Design review of a minibinder for the copper chaperone PCu(A)C

The target was the copper chaperone PCu(A)C from Alphaproteobacteria.

Target sequence: MTMLARFGAALLALAALSGPALADGPVTVTAAWARAGAPTAKAGAAFLTVTNTGAEPDRLVSAQTPVADKAELHTHLMDNGVMKMRAVDSIDVAPGAPVTLKPGGLHVMLMGLKQPLTEGSRFPVTLTFDKAGAVTVEVTVQGAAAMGPAH

Starting binder sequence: DSEDENYIVRTLKVEVDGLPPVTVKVTLNKKTGELKVEIIRREGPVPEDYDANFIKFPFREEILEVLKQ

Modelled complex:
């Protein structure tokens, strides 16, 4: 299938443009997305996938973005009928299996949004890792009911 | 808690790190899919910028799943 070969070449070109030339070390961030919010929303969340193809473990320790006053690493859990939102100090990124930040789990909480997140818009988020340093990705805003970046 | 042909209403306790717990009323309009989250009780002072949408995002679909149970 020539389309798979050409698509594979395009993916390699995108990886070269965004990966080895732009990122320090083997940690990559992909599939960054957010849900759209109401016009009055002051908070939101960003979701993404982190892959560590190196041999050494790393940790995602912070996030920042110009579109919010504050970004934090959070998790969501249900405990004895109580919905809990908890900040976490870091997210371990072990070699091999990707770590996915997703609704109902780990996420980047955006606090003090300067503008509401509008479907179809994009904004940058910079993630800081202990070893890999800063990695900036573009977050694409999907619909309010999205479960992933393809919605 | 209640449910009829048009609405599901549930009450949830929500704890956010560093803030007093709040109780929210969650209302789902079954005809439109619209989800409303309202703070109805607080166990202490909360910041004025504490927004019910903060509780709803990223949890809309996850709240919907709880309402189905």

All structures and effects on binding described here came from computational prediction, not from laboratory measurement.

Trial 1. Grafting Phe57Ile/Glu62Asp onto the starting binder left its predicted grip on the target about the same. Both positions lay in the binder's helix. The model could not place the binder reliably with or without the mutations, so there were no contacts to compare, and the starting sequence remained the working design.

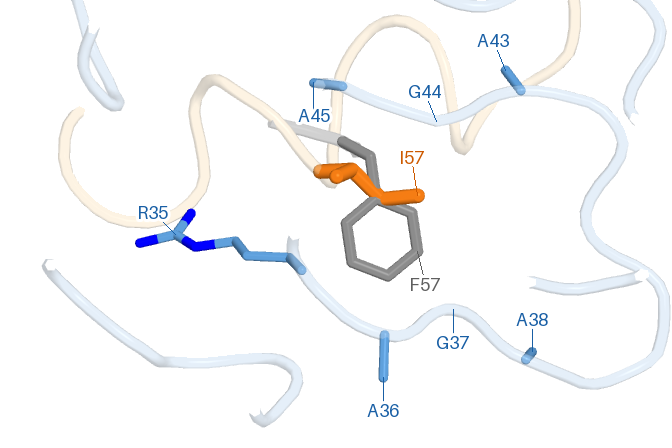
Phe57Ile near target Arg35, Ala38 and Ala43, with the old side chain in gray, the new one in orange and target residues in blue. Throughout, dashed lines are the polar contacts of just the one model drawn; a bond that most other predictions lack is treated as absent in the text.

Trial 2. With Val16Ile/Pro58His/Glu62Gln present, the binder's predicted hold tightened greatly, and a defined pose emerged. Ile16, on the binder's first strand, lay against target Met85. In the helix, His58 packed against target Gly44, Met85 and Met109, and its backbone hydrogen-bonded to target His76. Gln62 hydrogen-bonded to that histidine and to the target's Leu77 backbone, and touched Met83. Removing proline may have steadied the helix, but no mutation could be credited alone. This became the working design.

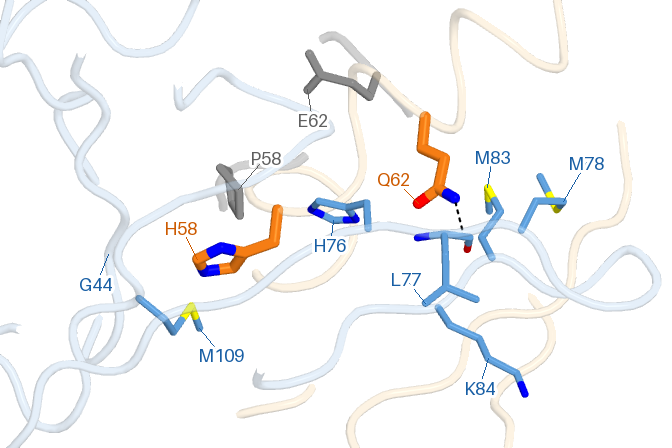
Pro58His and Glu62Gln with target Gly44, His76, Leu77, Met83 and Met109.

Trial 3. Val66Ala left the modelled hold much as it was. The helical valine had only grazed target Met78 and Met83, and alanine made no lasting contact, while binder His58 slipped off target Met85. Position 66 appeared peripheral, and the working design kept its valine.

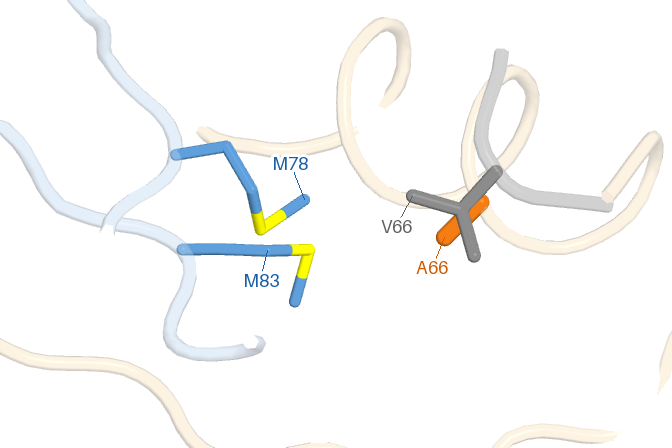
Val66Ala beside target Met78 and Met83.

Trial 4. The predicted effect of Ile16Gly on binding was detrimental. Isoleucine had covered target Met85, whereas glycine offered only a backbone hydrogen bond to target Arg86. Binder Glu15 gained a salt bridge to that arginine, but Phe57 left target Arg35. The new polar contacts probably could not repay the lost hydrophobic packing, and glycine may also have made the strand too flexible. Ile16 stayed.

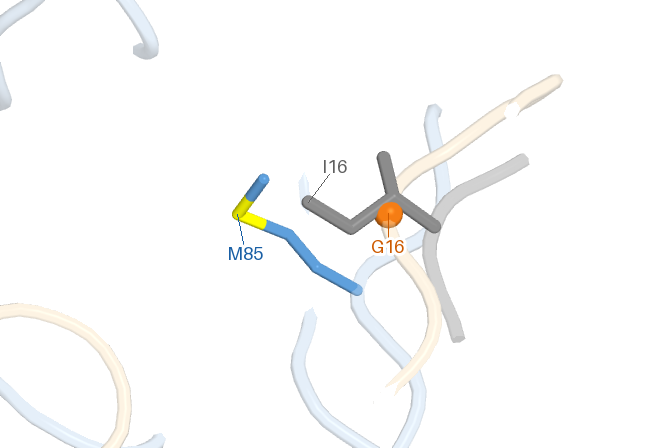
Ile16Gly next to target Met85.

Trial 5. In terms of predicted binding, Phe54Tyr/Ile63Gln/Val66Tyr made the binder far inferior to the working design, leaving no dependable pose. In the helix, Phe54 had sat against target Ala43, Met85 and Met109, Ile63 against Met83, and Val66 at the fringe. Adding polar groups and bulk to this hydrophobic face plausibly disrupted it, although the three effects could not be separated. All were discarded.

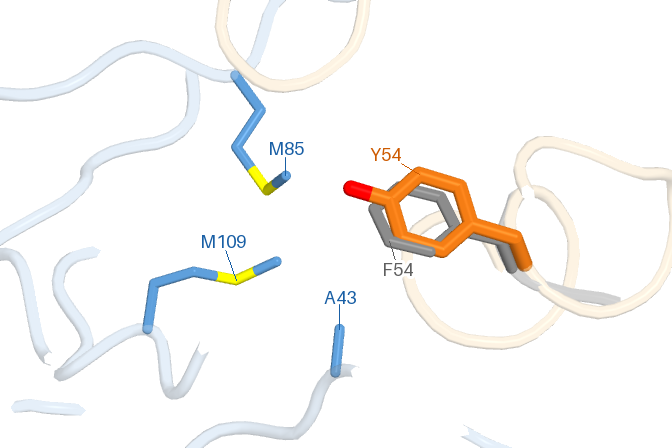
Phe54Tyr, laid onto the working design's pose, with target Ala43, Met85 and Met109.

Trial 6. The consequence of Glu15Arg/Phe57Ile for complex formation was a predicted gain. Arg15, like the glutamate, paired its backbone with target Met83 and Met85 and leaned on Lys84. Phe57 had only packed against target Arg35; Ile57 kept that contact, added a backbone hydrogen bond to it and reached Ala144. Binder Asp49 also met target Lys42, and Tyr50 met Ala43 and Met109, although His58 and Glu61 lost methionine contacts. The contacts pointed to a better-seated helix without isolating the cause. Both mutations entered the working design.

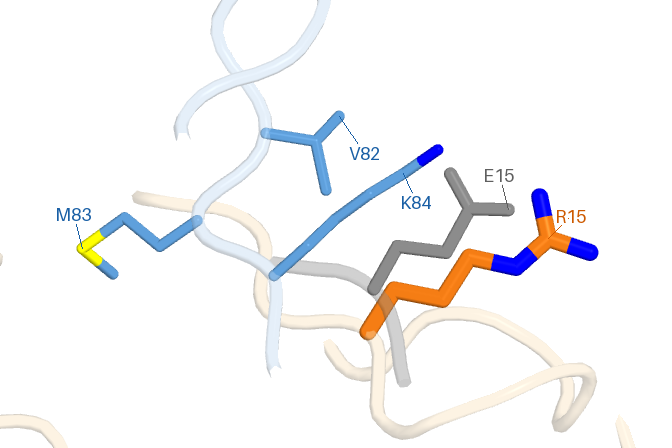
Glu15Arg alongside target Val82, Met83 and Lys84.

Trial 7. Grafting Phe54Trp/Val66Ala onto the working design sharply loosened its predicted grip. Trp54 retained phenylalanine's partners, target Ala43, Met85 and Met109, and added a hydrogen bond to the Ala43 backbone. Ala66 gave up target Met78, binder Tyr50 lost target Ala43, and binder Asp17 lost its bond to the target's Ala87 backbone. Since Val66Ala had been tolerated in an earlier background, the larger ring was the likelier cause, perhaps by shifting its neighbors. Neither mutation was kept.

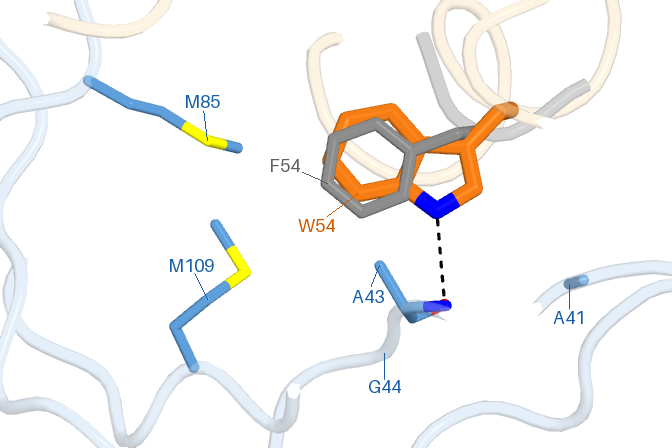
Phe54Trp among target Ala43, Gly44, Met85 and Met109.

Trial 8. With Lys13Tyr/Asp49Asn/Glu61Arg in place, the predicted hold slackened severely and the pose became uncertain. Binder Lys13 had packed on target Val82 and paired its backbone with Met83, while the loop residue Asp49 had touched target Lys42. Helical Glu61 had formed a salt bridge with target Arg35, so arginine there would be expected to turn attraction into repulsion. That was a plausible but untested explanation, and the set was dropped.

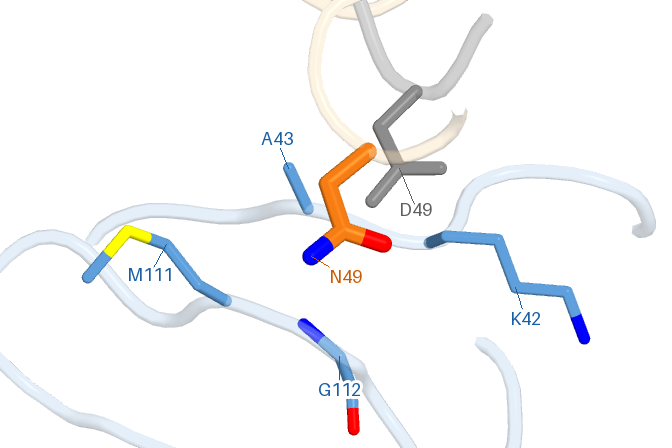
Asp49Asn near target Lys42, Ala43 and Met111.

Trial 9. Phe54Met left the modelled hold far looser than the working design's. Methionine still reached target Ala43 and Met109 but missed Met85. Binder His58 regained target Met85 and Met109, while Tyr50 lost target Ala43 and Ile57 lost Ala144. As this mutation came alone, it suggested that hydrophobicity was not enough: the site seemed to need the flat, rigid shape of a phenyl ring. Phe54 was retained.

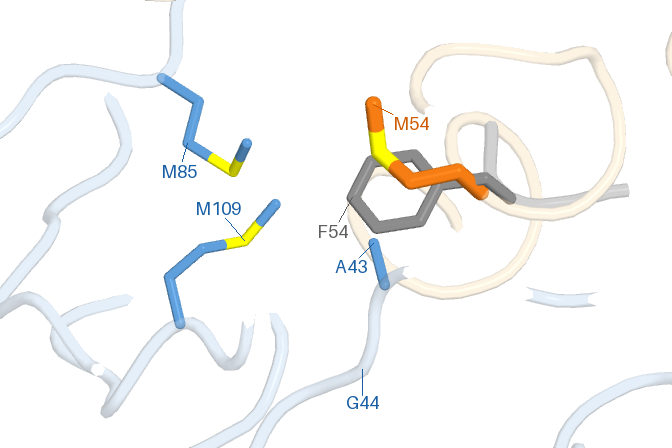
Phe54Met among target Ala43, Gly44, Met85 and Met109.

Trial 10. The computed effect of Gln62Lys on binding was strongly detrimental. Lysine still rested on target His76, but lost glutamine's hydrogen bonds to that residue and the Leu77 backbone, along with its packing on Met83. A neutral amide can both donate and accept hydrogen bonds, whereas charged lysine only donates, which probably explained the poor fit. The working design kept Gln62.

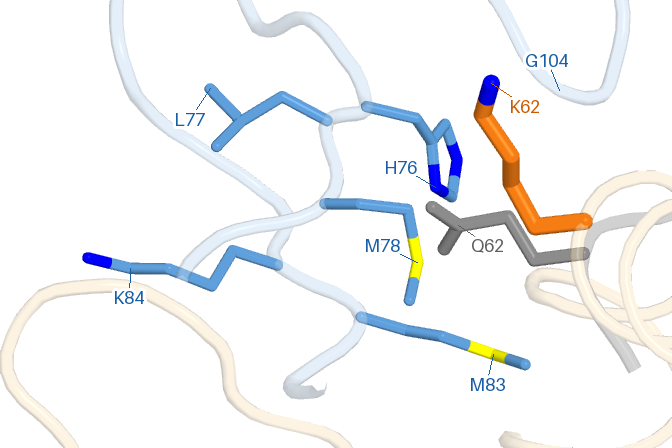
Gln62Lys facing target His76, Leu77 and Met83.

Trial 11. In terms of binding, Arg15Glu/Val46Leu was predicted to put the binder on par with the working design. Glu15 preserved the backbone pairing with target Met83 and Met85 and added a salt bridge to Lys84, to no evident net benefit. Neither residue at loop position 46 made steady contact with the target. Position 15 thus seemed to act mainly through its backbone, hinting that Phe57Ile had mattered more in trial 6. The working design was unchanged.

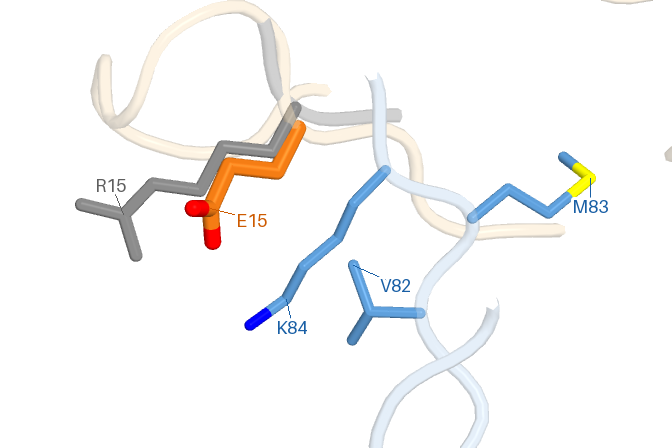
Arg15Glu alongside target Val82, Met83 and Lys84.

Trial 12. For complex formation, Tyr50Gln/Glu61Val meant a large predicted loss. Binder Tyr50 had covered target Ala43 and Met109 from its loop, and glutamine found no steady partner. Val61 packed against target Pro103, Gly104 and Met147 but could not form glutamate's salt bridge to Arg35. Either loss might have been responsible, and neither mutation was carried forward.

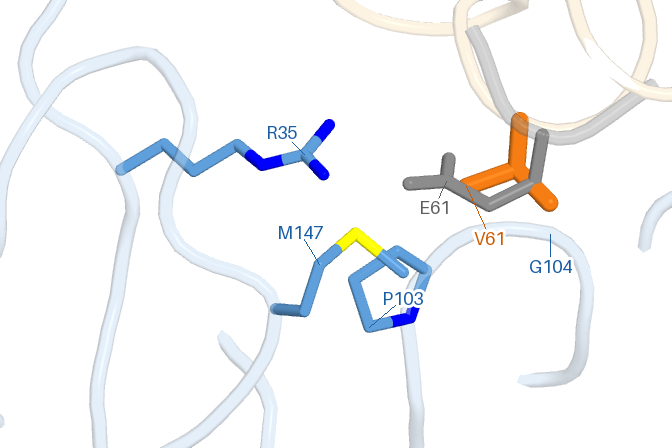
Glu61Val with target Arg35, Pro103, Gly104 and Met147.

Trial 13. Grafting Asp49Arg onto the working design improved its predicted grip. Aspartate had touched only target Lys42, whereas arginine also lay against Ala43 and Met111, although binder Tyr50 gave up Ala43. Charge pairing would have favored aspartate beside a lysine, so the benefit probably came from the longer side chain covering more nonpolar surface. Arg49 joined the working design.

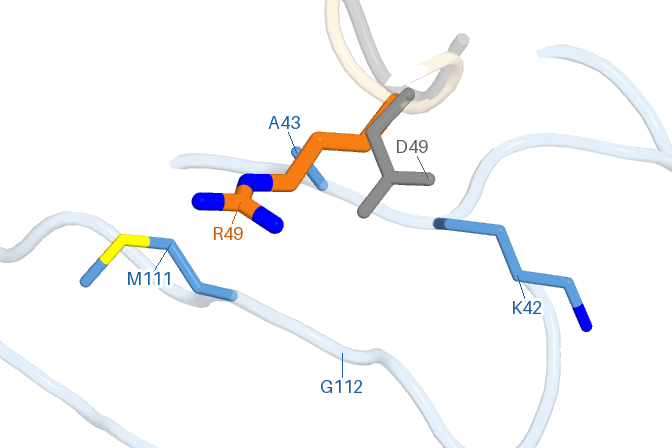
Asp49Arg near target Lys42, Ala43 and Met111.

Trial 14. With Arg49Ala/Phe59Leu/Glu61Met present, the expected hold loosened drastically, and the model settled on no reliable pose. Alanine removed the side chain that had spanned target Lys42, Ala43 and Met111. Leucine replaced a helical ring that had packed against target His76, Met83, Lys84 and Met85, and methionine could not pair with the charge of target Arg35. Any of these could have contributed, and all were set aside.

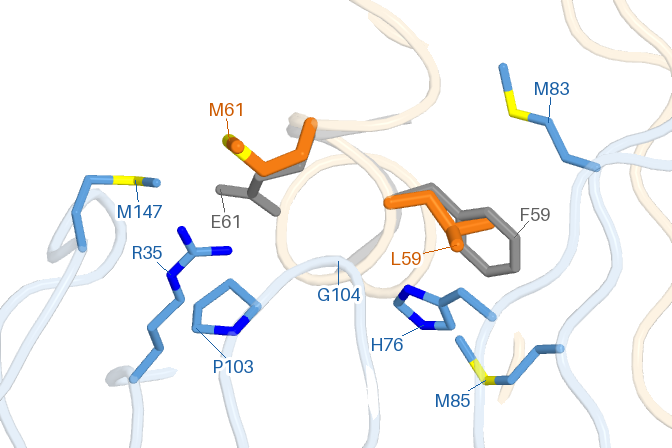
Phe59Leu and Glu61Met with target Arg35, His76, Met83, Met85 and Pro103.

Trial 15. Lys13Tyr/Asp17Glu/Glu61Ile left the predicted hold much looser, with no trustworthy pose. Binder Asp17, just past the first strand, had hydrogen-bonded to target His74 and the Ala87 backbone and paired its own backbone with Met85, despite lying near the like-charged Glu72. A longer side chain may have upset that geometry. However, the variant also altered Lys13 beside target Val82 and removed the salt bridge to target Arg35, so the cause remained open. The working design stood.

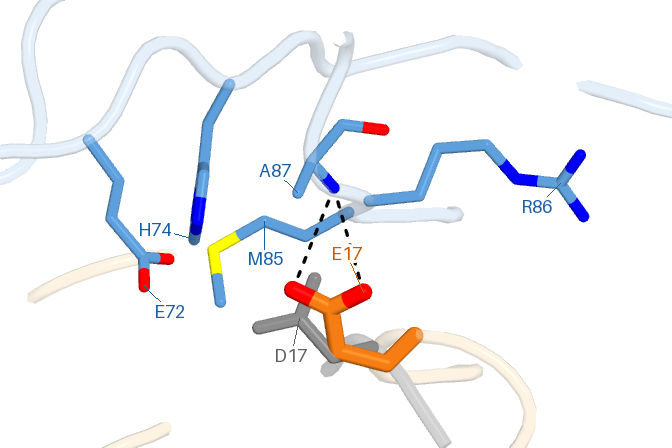
Asp17Glu near target Glu72, His74, Met85 and Ala87.

Trial 16. The predicted effect of Ile57Asn/Phe59Leu on binding was highly detrimental. Ile57 had packed against target Arg35, Gly37 and Ala144, while asparagine merely brushed Arg35. Leu59 kept target His76 and Met83 but fell short of Lys84 and Met85. Binder Asp17 also lost its bond to target His74, and Arg49 left target Lys42 and Ala43. Thinner packing at both helical positions probably unsettled the wider interface, and neither mutation was adopted.

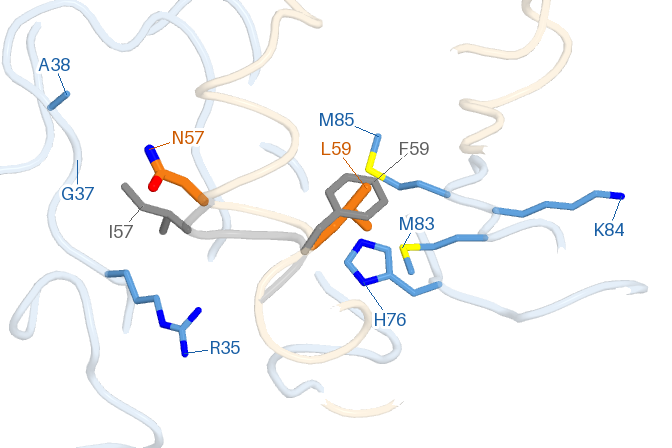
Ile57Asn and Phe59Leu with target Arg35, Gly37, His76, Met83 and Met85.

The best design overall came from trial 13 and carried Glu15Arg/Val16Ile/Asp49Arg/Phe57Ile/Pro58His/Glu62Gln. It was predicted to bind far better than the starting binder, with a confidently modelled interface.

Final binder sequence: DSEDENYIVRTLKVRIDGLPPVTVKVTLNKKTGELKVEIIRREGPVPERYDANFIKIHFREQILEVLKQ

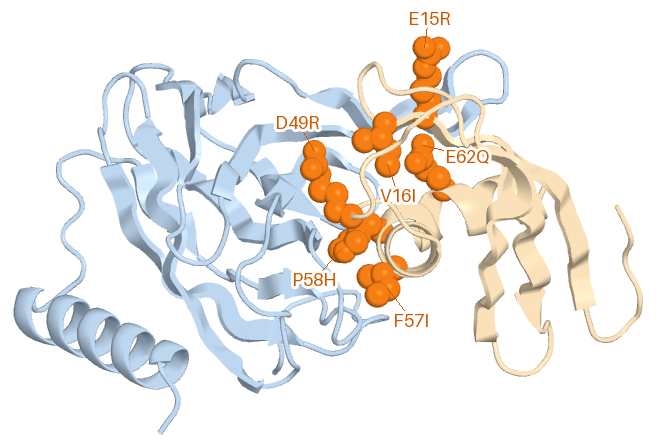
The final complex, with the target in pale blue, the binder in pale orange and side chains that differ from the start as orange spheres.

The predictions favored a binder that paired its backbone at positions 13, 15 and 17 with target Met83 and Met85 and laid a helix over the methionine-rich surface alongside. Single mutations gave the clearest preferences: isoleucine over glycine at 16 for target Met85, phenylalanine over methionine at 54 for Ala43, Met85 and Met109, glutamine over lysine at 62 for His76 and Leu77, and arginine over aspartate at 49 to reach Met111.

Combined mutations gave weaker support to aromatic rings at binder positions 50 and 59, isoleucine at 57 and 63, histidine in place of proline at 58, aspartate at 17, and glutamate at 61 opposite target Arg35. Charge reversal at 15, leucine at 46 and alanine at 66 appeared tolerable. The predictions argued against resizing the ring at 54, shrinking the hydrophobic side chains at the center of the interface or making them polar, and giving up the hydrogen bonds of Gln62 or the salt bridge of Glu61.